Designing a minibinder for an archaeal glycosyl transferase domain

The target is a glycosyl transferase family 28 C-terminal domain-containing protein from Nitrososphaerota; the sequence may cover just one domain. Its binding site spans a strand near the N-terminus and neighbouring helices and loops.

Target sequence: MCKYAVINGSHTAMGEILGAKAKPIIGIPVYDEHTNQIKWAEERKLGILAISTKQTVSAVSEIRNNYNKYQENVIEFAKNYDRSGTRKTAKIISEMLED

Starting binder, 73 residues: MFKFLVKFKNKYLAREFIRDIKRMLKLKPEEAEKLTAHSVEPDVVEVEIPDDDDKLLEMVLAIVVKNLKKSAQ

Folding the sequences together gives this model.
């Protein structure tokens, strides 16, 4: 069973992994908007921002050592995602990032 | 052993990641028996790696970071 996913932080990737698969993320941003989206997830303990290999190694250790906390948070997020009756990944994340 | 996913922008970047993993394993054949990486979707690779080999994990994660950053191209 896969415990987490490493992604670039696009709206599509975030929704697929957090919303549909309900797995915590390690986000490696390519663009500034990725960084903002990953930070949103990090604030909620849904994932971790990593910008280097060293930070990625640290993020893996953090998730492994605290997996139940991250998984509980992601399961709760995914319930709200599924309950909305929409699987439009970008819409849900965009609404959470607005004002 | 534990498993994680890597989601790439497209299938071509996922293929490049797998090629880089295979290249690394040719240089370090002892690691080839410890590590699997295969596509579970065209743009998603599942990696299985030992829990207790931090050096191998770091090498694999360096390849992950390298290939995810190619998405900017």

All structures and binding outcomes here come from a computer model, not from measurement. The binder starts with its first strand paired to target Tyr4 and Val6, and its third helix against target Ile28, Thr56, Val57 and Val60. Each variant is made from, and compared with, the best design so far, called the template. Residues belong to the binder unless marked as the target's.

1. What do Leu5Gln and Ala62Thr do? They are predicted to diminish binding sharply. Gln5 keeps the backbone hydrogen bonds of the first strand but gives up leucine's packing on target Ala5 and Lys21, while Thr62 in the third helix only grazes target Thr53, where alanine packed. A polar amide may suit the first spot poorly, though either edit could be responsible.

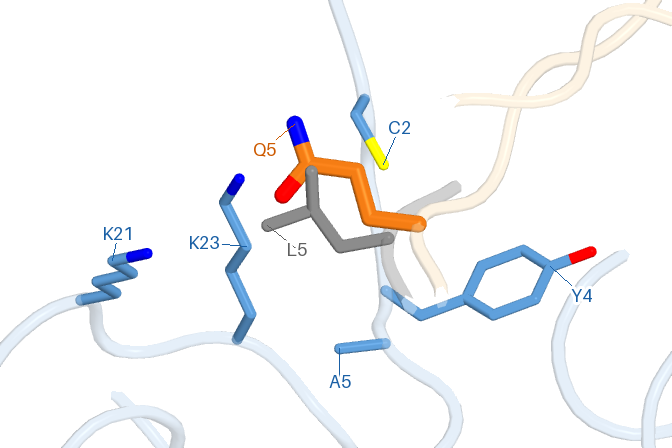
Leu5Gln near target Cys2, Ala5 and Lys21, with the old side chain gray, the new one orange and target residues blue. Dashes in these pictures mark polar contacts in a single prediction; a bond that most other predictions lack is treated as absent in the text.

2. How does the binder fare with Lys3Trp and Lys69Ile? The result is a predicted loss. Trp3 adds packing on target Met1, but Ile69 lacks lysine's contact with target Ile28 and its hydrogen bond to the backbone of target Ile51. Isoleucine's side chain cannot donate such a bond, which may explain the setback.

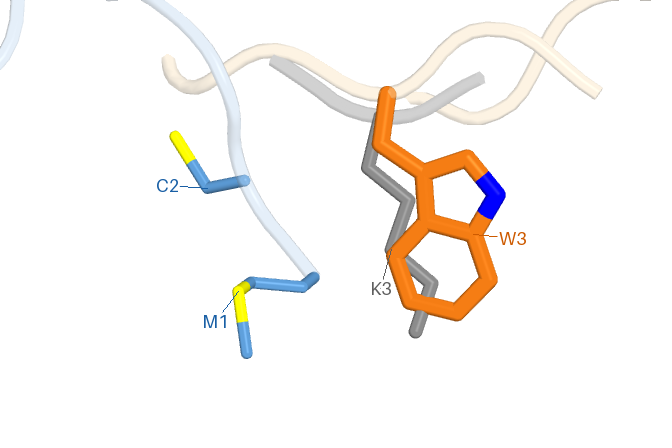
Lys3Trp beside target Met1 and Cys2.

3. What follows from Asp51Glu and Leu68Ile? These edits are expected to enhance affinity, and both enter the template. Glu51, in a loop, preserves the backbone hydrogen bond to target Arg64. In the third helix, Ile68 retains leucine's packing on target Val6, Ile7 and Ile28 and adds Asn8, so its branched shape may fit this mostly nonpolar patch better.

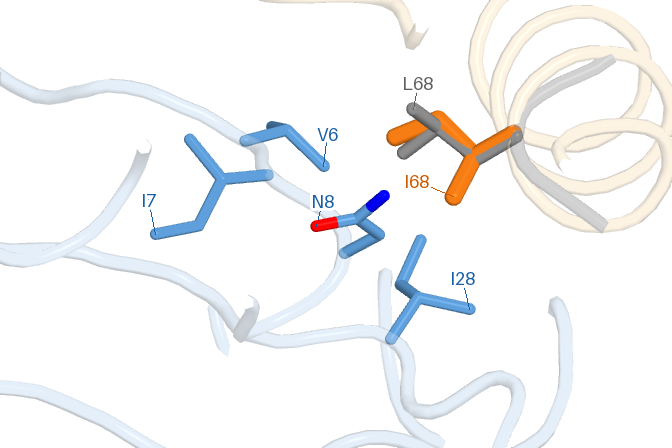
Leu68Ile among target Val6, Ile7, Asn8 and Ile28.

4. What happens with Leu61Val and Ser71Tyr? Predicted binding diminishes. Val61 still meets target Thr56 and Val57 and adds Thr53, and Tyr71 turns a glancing loop contact with target Tyr31 into real packing. The contacts do not explain the loss, although valine is generally less comfortable in a helix than leucine.

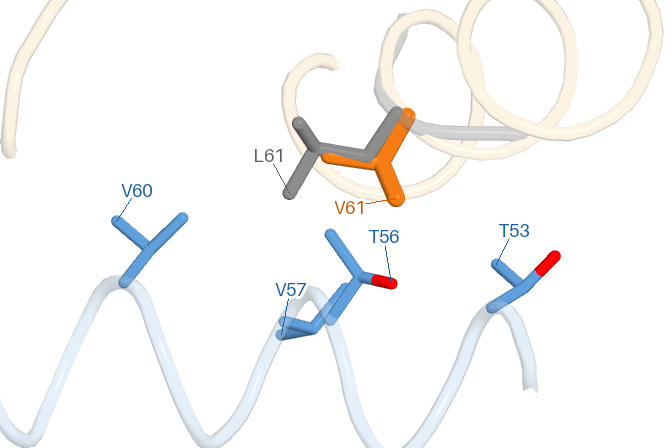
Leu61Val with target Thr53, Thr56, Val57 and Val60.

5. What about Lys7Leu, Leu61Arg and Val65Lys together? The predicted loss is large, and the binder cannot be placed reliably. Leucine cannot form Lys7's salt bridge with target Glu16. The other edits put charges where nonpolar side chains met target Thr56, Val57 and Ile28, plausibly a costly place to bury them.

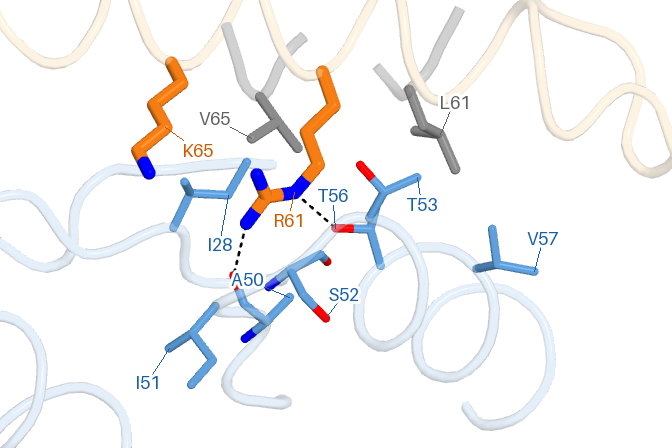
Leu61Arg and Val65Lys near target Ile28, Thr56 and Val57.

6. Where do Leu57Trp and Glu58Ser lead? They are expected to reduce affinity greatly. Trp57 packs on target Val60, which leucine only brushed, but Ser58 largely loses glutamate's contact with target Val57. The bulky ring may be awkward here, or serine may leave a gap and weaken the third helix.

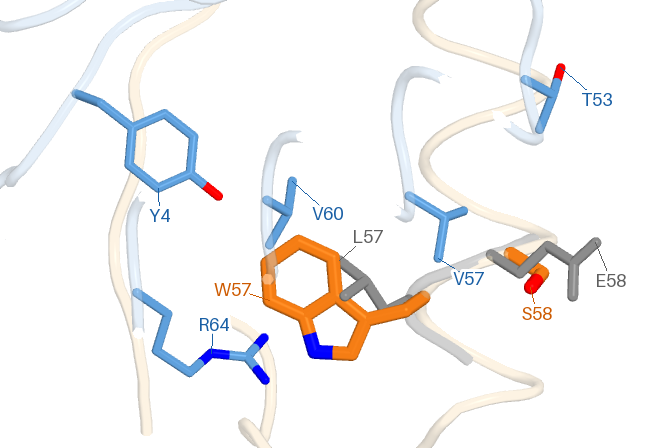
Leu57Trp and Glu58Ser near target Val57, Val60 and Arg64.

7. How do Glu41Lys and Leu57Ala compare with the template? They bring a predicted loss. Reversing the charge on the second strand ends an unfavorable approach to target Glu16, but also a salt bridge with target Lys21. Ala57 loses leucine's faint contacts, and Glu51's bond to target Arg64 disappears. These losses may outweigh the relieved repulsion.

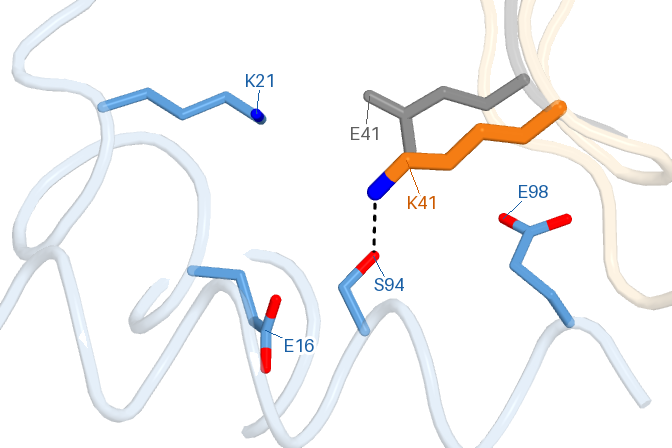
Glu41Lys near target Glu16 and Lys21.

8. What comes of Val6Phe, Ile68Arg and Ala72Val? Binding is predicted to diminish steeply, with no dependable bound arrangement. Val6 and Ala72 had only marginal contacts, whereas Ile68 nestled against target Val6, Ile7, Asn8 and Ile28. A charge in that patch is a likely culprit, though the larger Phe6 could also disturb the first strand.

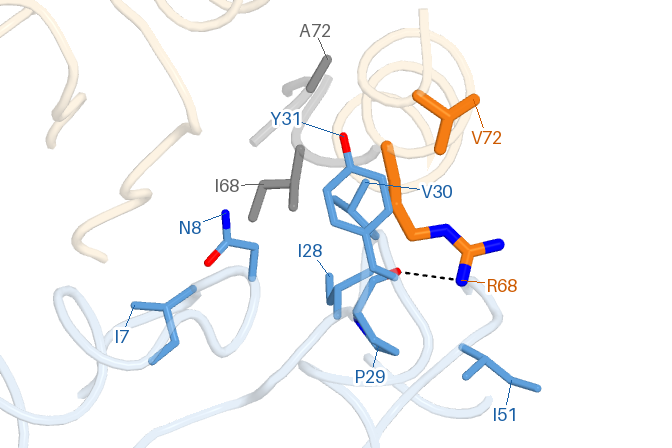
Ile68Arg and Ala72Val near target Ile7, Ile28 and Tyr31.

9. What is the effect of Phe2Ala and Glu51Trp? Predicted binding is essentially unchanged, so the template stays. Ala2 abandons the ring's packing on target Tyr4, while Trp51 trades a backbone hydrogen bond to target Arg64 for packing against it. Either the effects cancel or neither contact matters much.

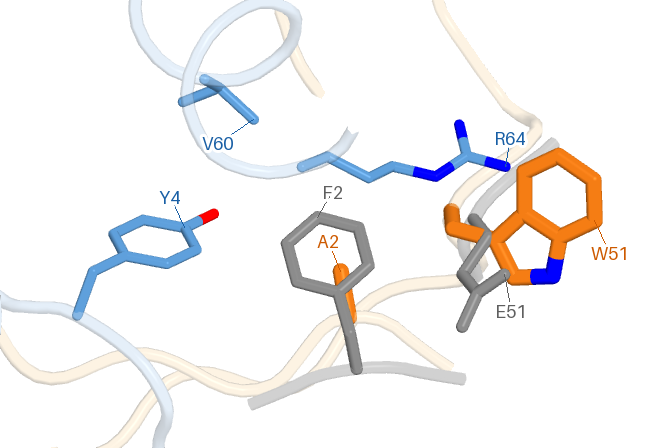
Glu51Trp and Phe2Ala near target Tyr4, Val60 and Arg64.

10. How do Val44Gln and Leu61Met perform? The pair is predicted to boost binding and is carried forward. On the third strand, where valine made no lasting contact, Gln44 hydrogen-bonds to target Glu16, while Glu41 loses both its repulsion from that residue and its salt bridge. Met61 keeps leucine's partners, target Thr56 and Val57, and Leu57 now packs on target Val60. Flexible methionine may help the helix settle.

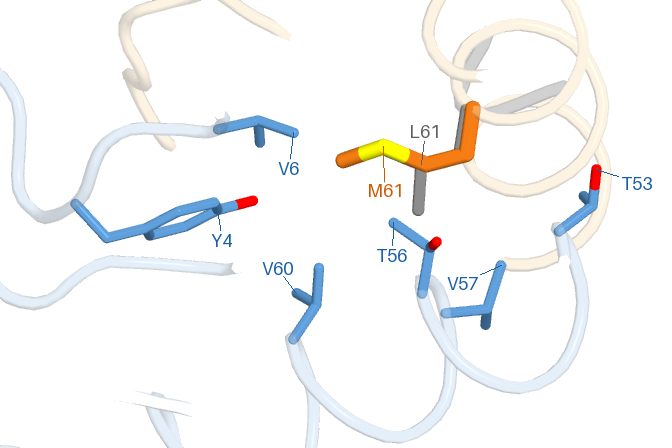
Leu61Met with target Thr56, Val57 and Val60.

11. What do Glu46Ser and Ile68Asp change? They are expected to reduce affinity. Ser46, on the third strand, scarcely reaches target Cys2, where glutamate packed. Of isoleucine's partners, Asp68 retains only target Ile28, and neighbouring Val64 and Lys69 lose packing too. As with arginine, a charge seems ill suited to position 68.

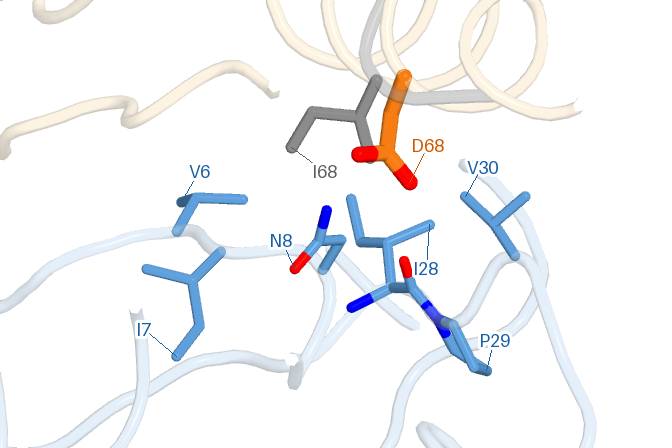
Ile68Asp near target Val6, Ile7, Asn8 and Ile28.

12. How does a variant with Phe4Ser and Leu57Lys behave? It shows a predicted loss. Ser4 gains a hydrogen bond to target Tyr4 but loses phenylalanine's contact with target Val6, and Lys57 no longer packs on target Val60. One new polar bond probably cannot repay the lost nonpolar contact.

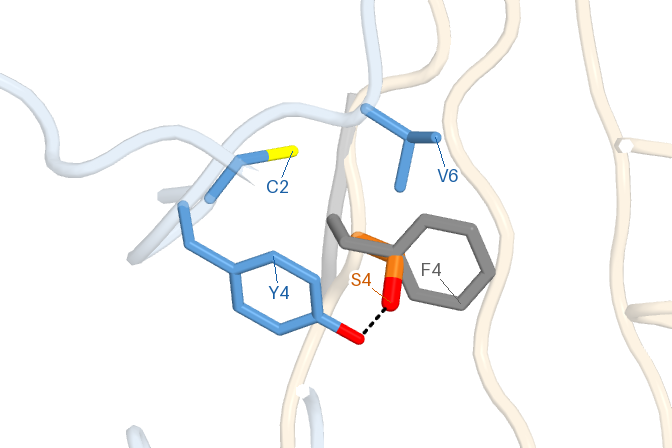
Phe4Ser beside target Cys2, Tyr4 and Val6.

13. What results from Phe4Leu, Glu51His and Ala72Ser? Expected affinity is reduced. Leu4 keeps the ring's partners, target Tyr4 and Val6, and Ser72 gains packing and a backbone hydrogen bond at target Tyr31. His51, however, all but loses target Arg64, and Leu5 slips from target Lys21 to Lys23. No single cause stands out.

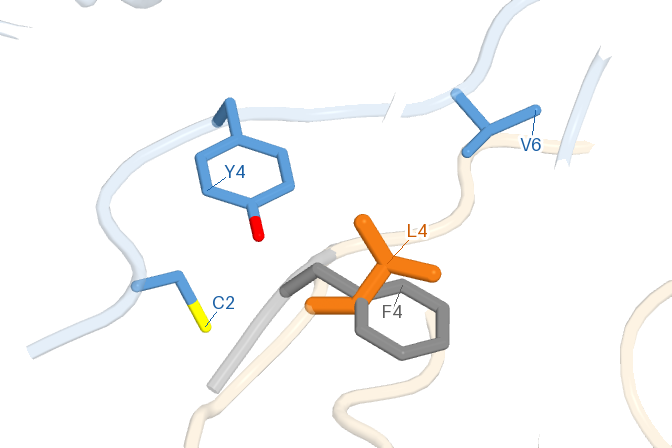
Phe4Leu beside target Cys2, Tyr4 and Val6.

14. What if Phe2Trp, Phe4Leu and Lys7Arg all alter the first strand? This is predicted to diminish binding. Trp2 additionally reaches target Tyr67, Leu4 adds target Ala5, and Arg7 preserves the salt bridge with target Glu16. The contacts offer no clear explanation, but Phe4Leu recurs from the previous variant, hinting that the aromatic ring matters.

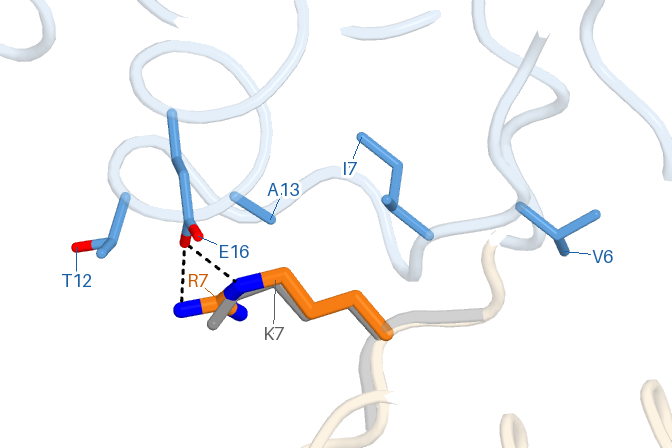
Lys7Arg near target Ile7, Ala13 and Glu16.

15. How do Gln44Met and Glu58Lys turn out? Expected affinity holds about level, and the template is kept. Met44 swaps the hydrogen bond to target Glu16 for packing on target Lys21, and Glu41 regains its salt bridge and its repulsion. Lys58 packs on target Val57 as glutamate did, suggesting that length matters more there than charge.

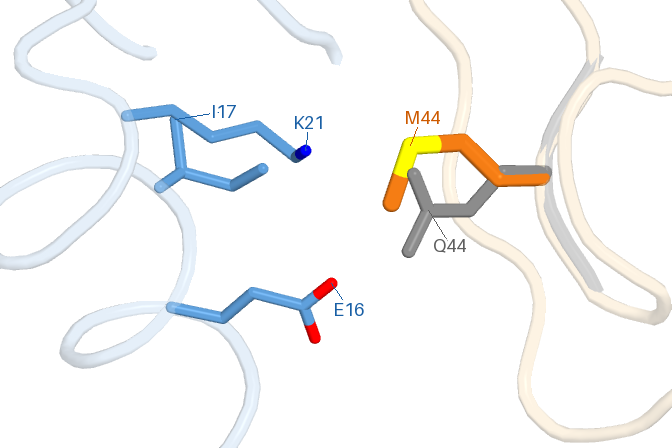
Gln44Met near target Glu16, Ile17 and Lys21.

16. What happens with Leu57Met and Val65Ala? A predicted loss follows. Met57 adds target Val57 to its contact with target Val60, and Ala65 still touches target Ile28. Yet Met61 loses target Val57, and Lys69 its hydrogen bond to target Ile51, so the third helix may sit less snugly.

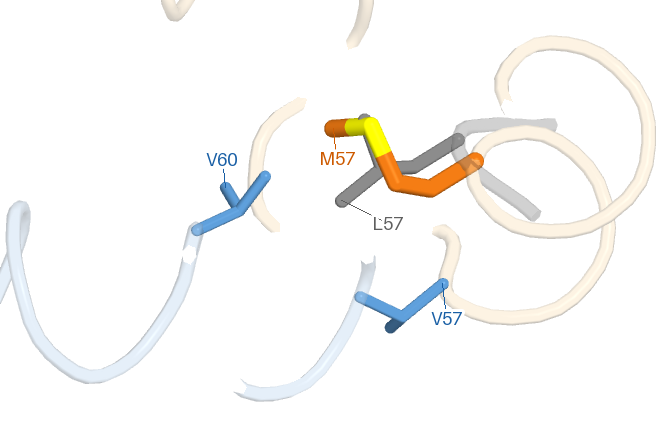
Leu57Met with target Val57 and Val60.

17. What do Phe2Glu, Ala72Pro and Gln73Asn bring? They give a predicted gain and join the template. Phe2 packed on target Lys3, Tyr4 and Arg64; Glu2 keeps the lysine contact, hydrogen-bonds to the tyrosine and forms a salt bridge with the arginine. Pro72 and Asn73 make no stable target contact, so charge pairing is the likeliest explanation, though it is not tested alone.

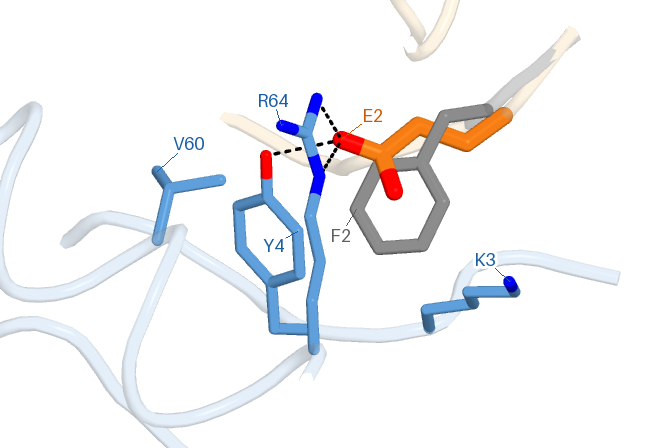
Phe2Glu with target Lys3, Tyr4 and Arg64.

The best design overall is variant 17, predicted to bind far better than the start, with a confidently modelled interface. It carries Phe2Glu, Val44Gln, Asp51Glu, Leu61Met, Leu68Ile, Ala72Pro and Gln73Asn.

Final binder: MEKFLVKFKNKYLAREFIRDIKRMLKLKPEEAEKLTAHSVEPDQVEVEIPEDDDKLLEMVMAIVVKNIKKSPN

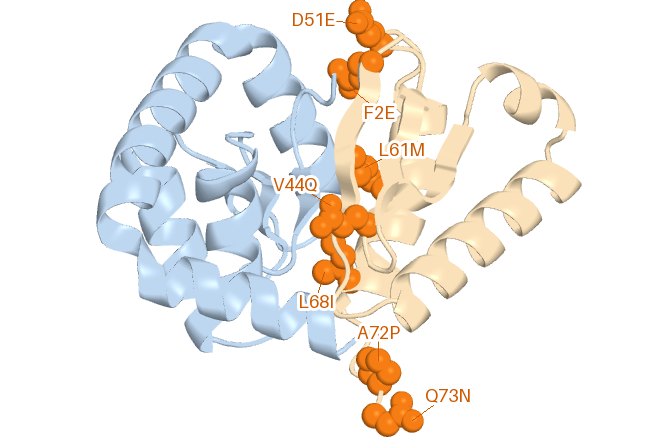
The whole final complex, with the target pale blue, the binder pale orange and side chains that differ from the start as orange spheres.

Because edits came in groups, preferences at single positions remain inferences. The predictions favor a first strand paired with the target's, carrying aromatic Phe4 against target Tyr4 and Val6, nonpolar Leu5 against target Ala5 and Lys21, and Lys7 opposite target Glu16. Acidic residues at 2 and 51 suit target Lys3 and Arg64, while positions 44 and 58 appear to accept different long side chains.

Along the third helix, the predictions favor nonpolar Leu57 and Met61 over target Thr56, Val57 and Val60, Val65 on target Ile28, and Ile68 between target Val6, Ile7 and Ile28, with Lys69 bonding to the backbone of target Ile51. They argue against charges at 57, 61, 65 and 68, polar replacements at 4 and 5, and adding bulk merely to touch more of the target.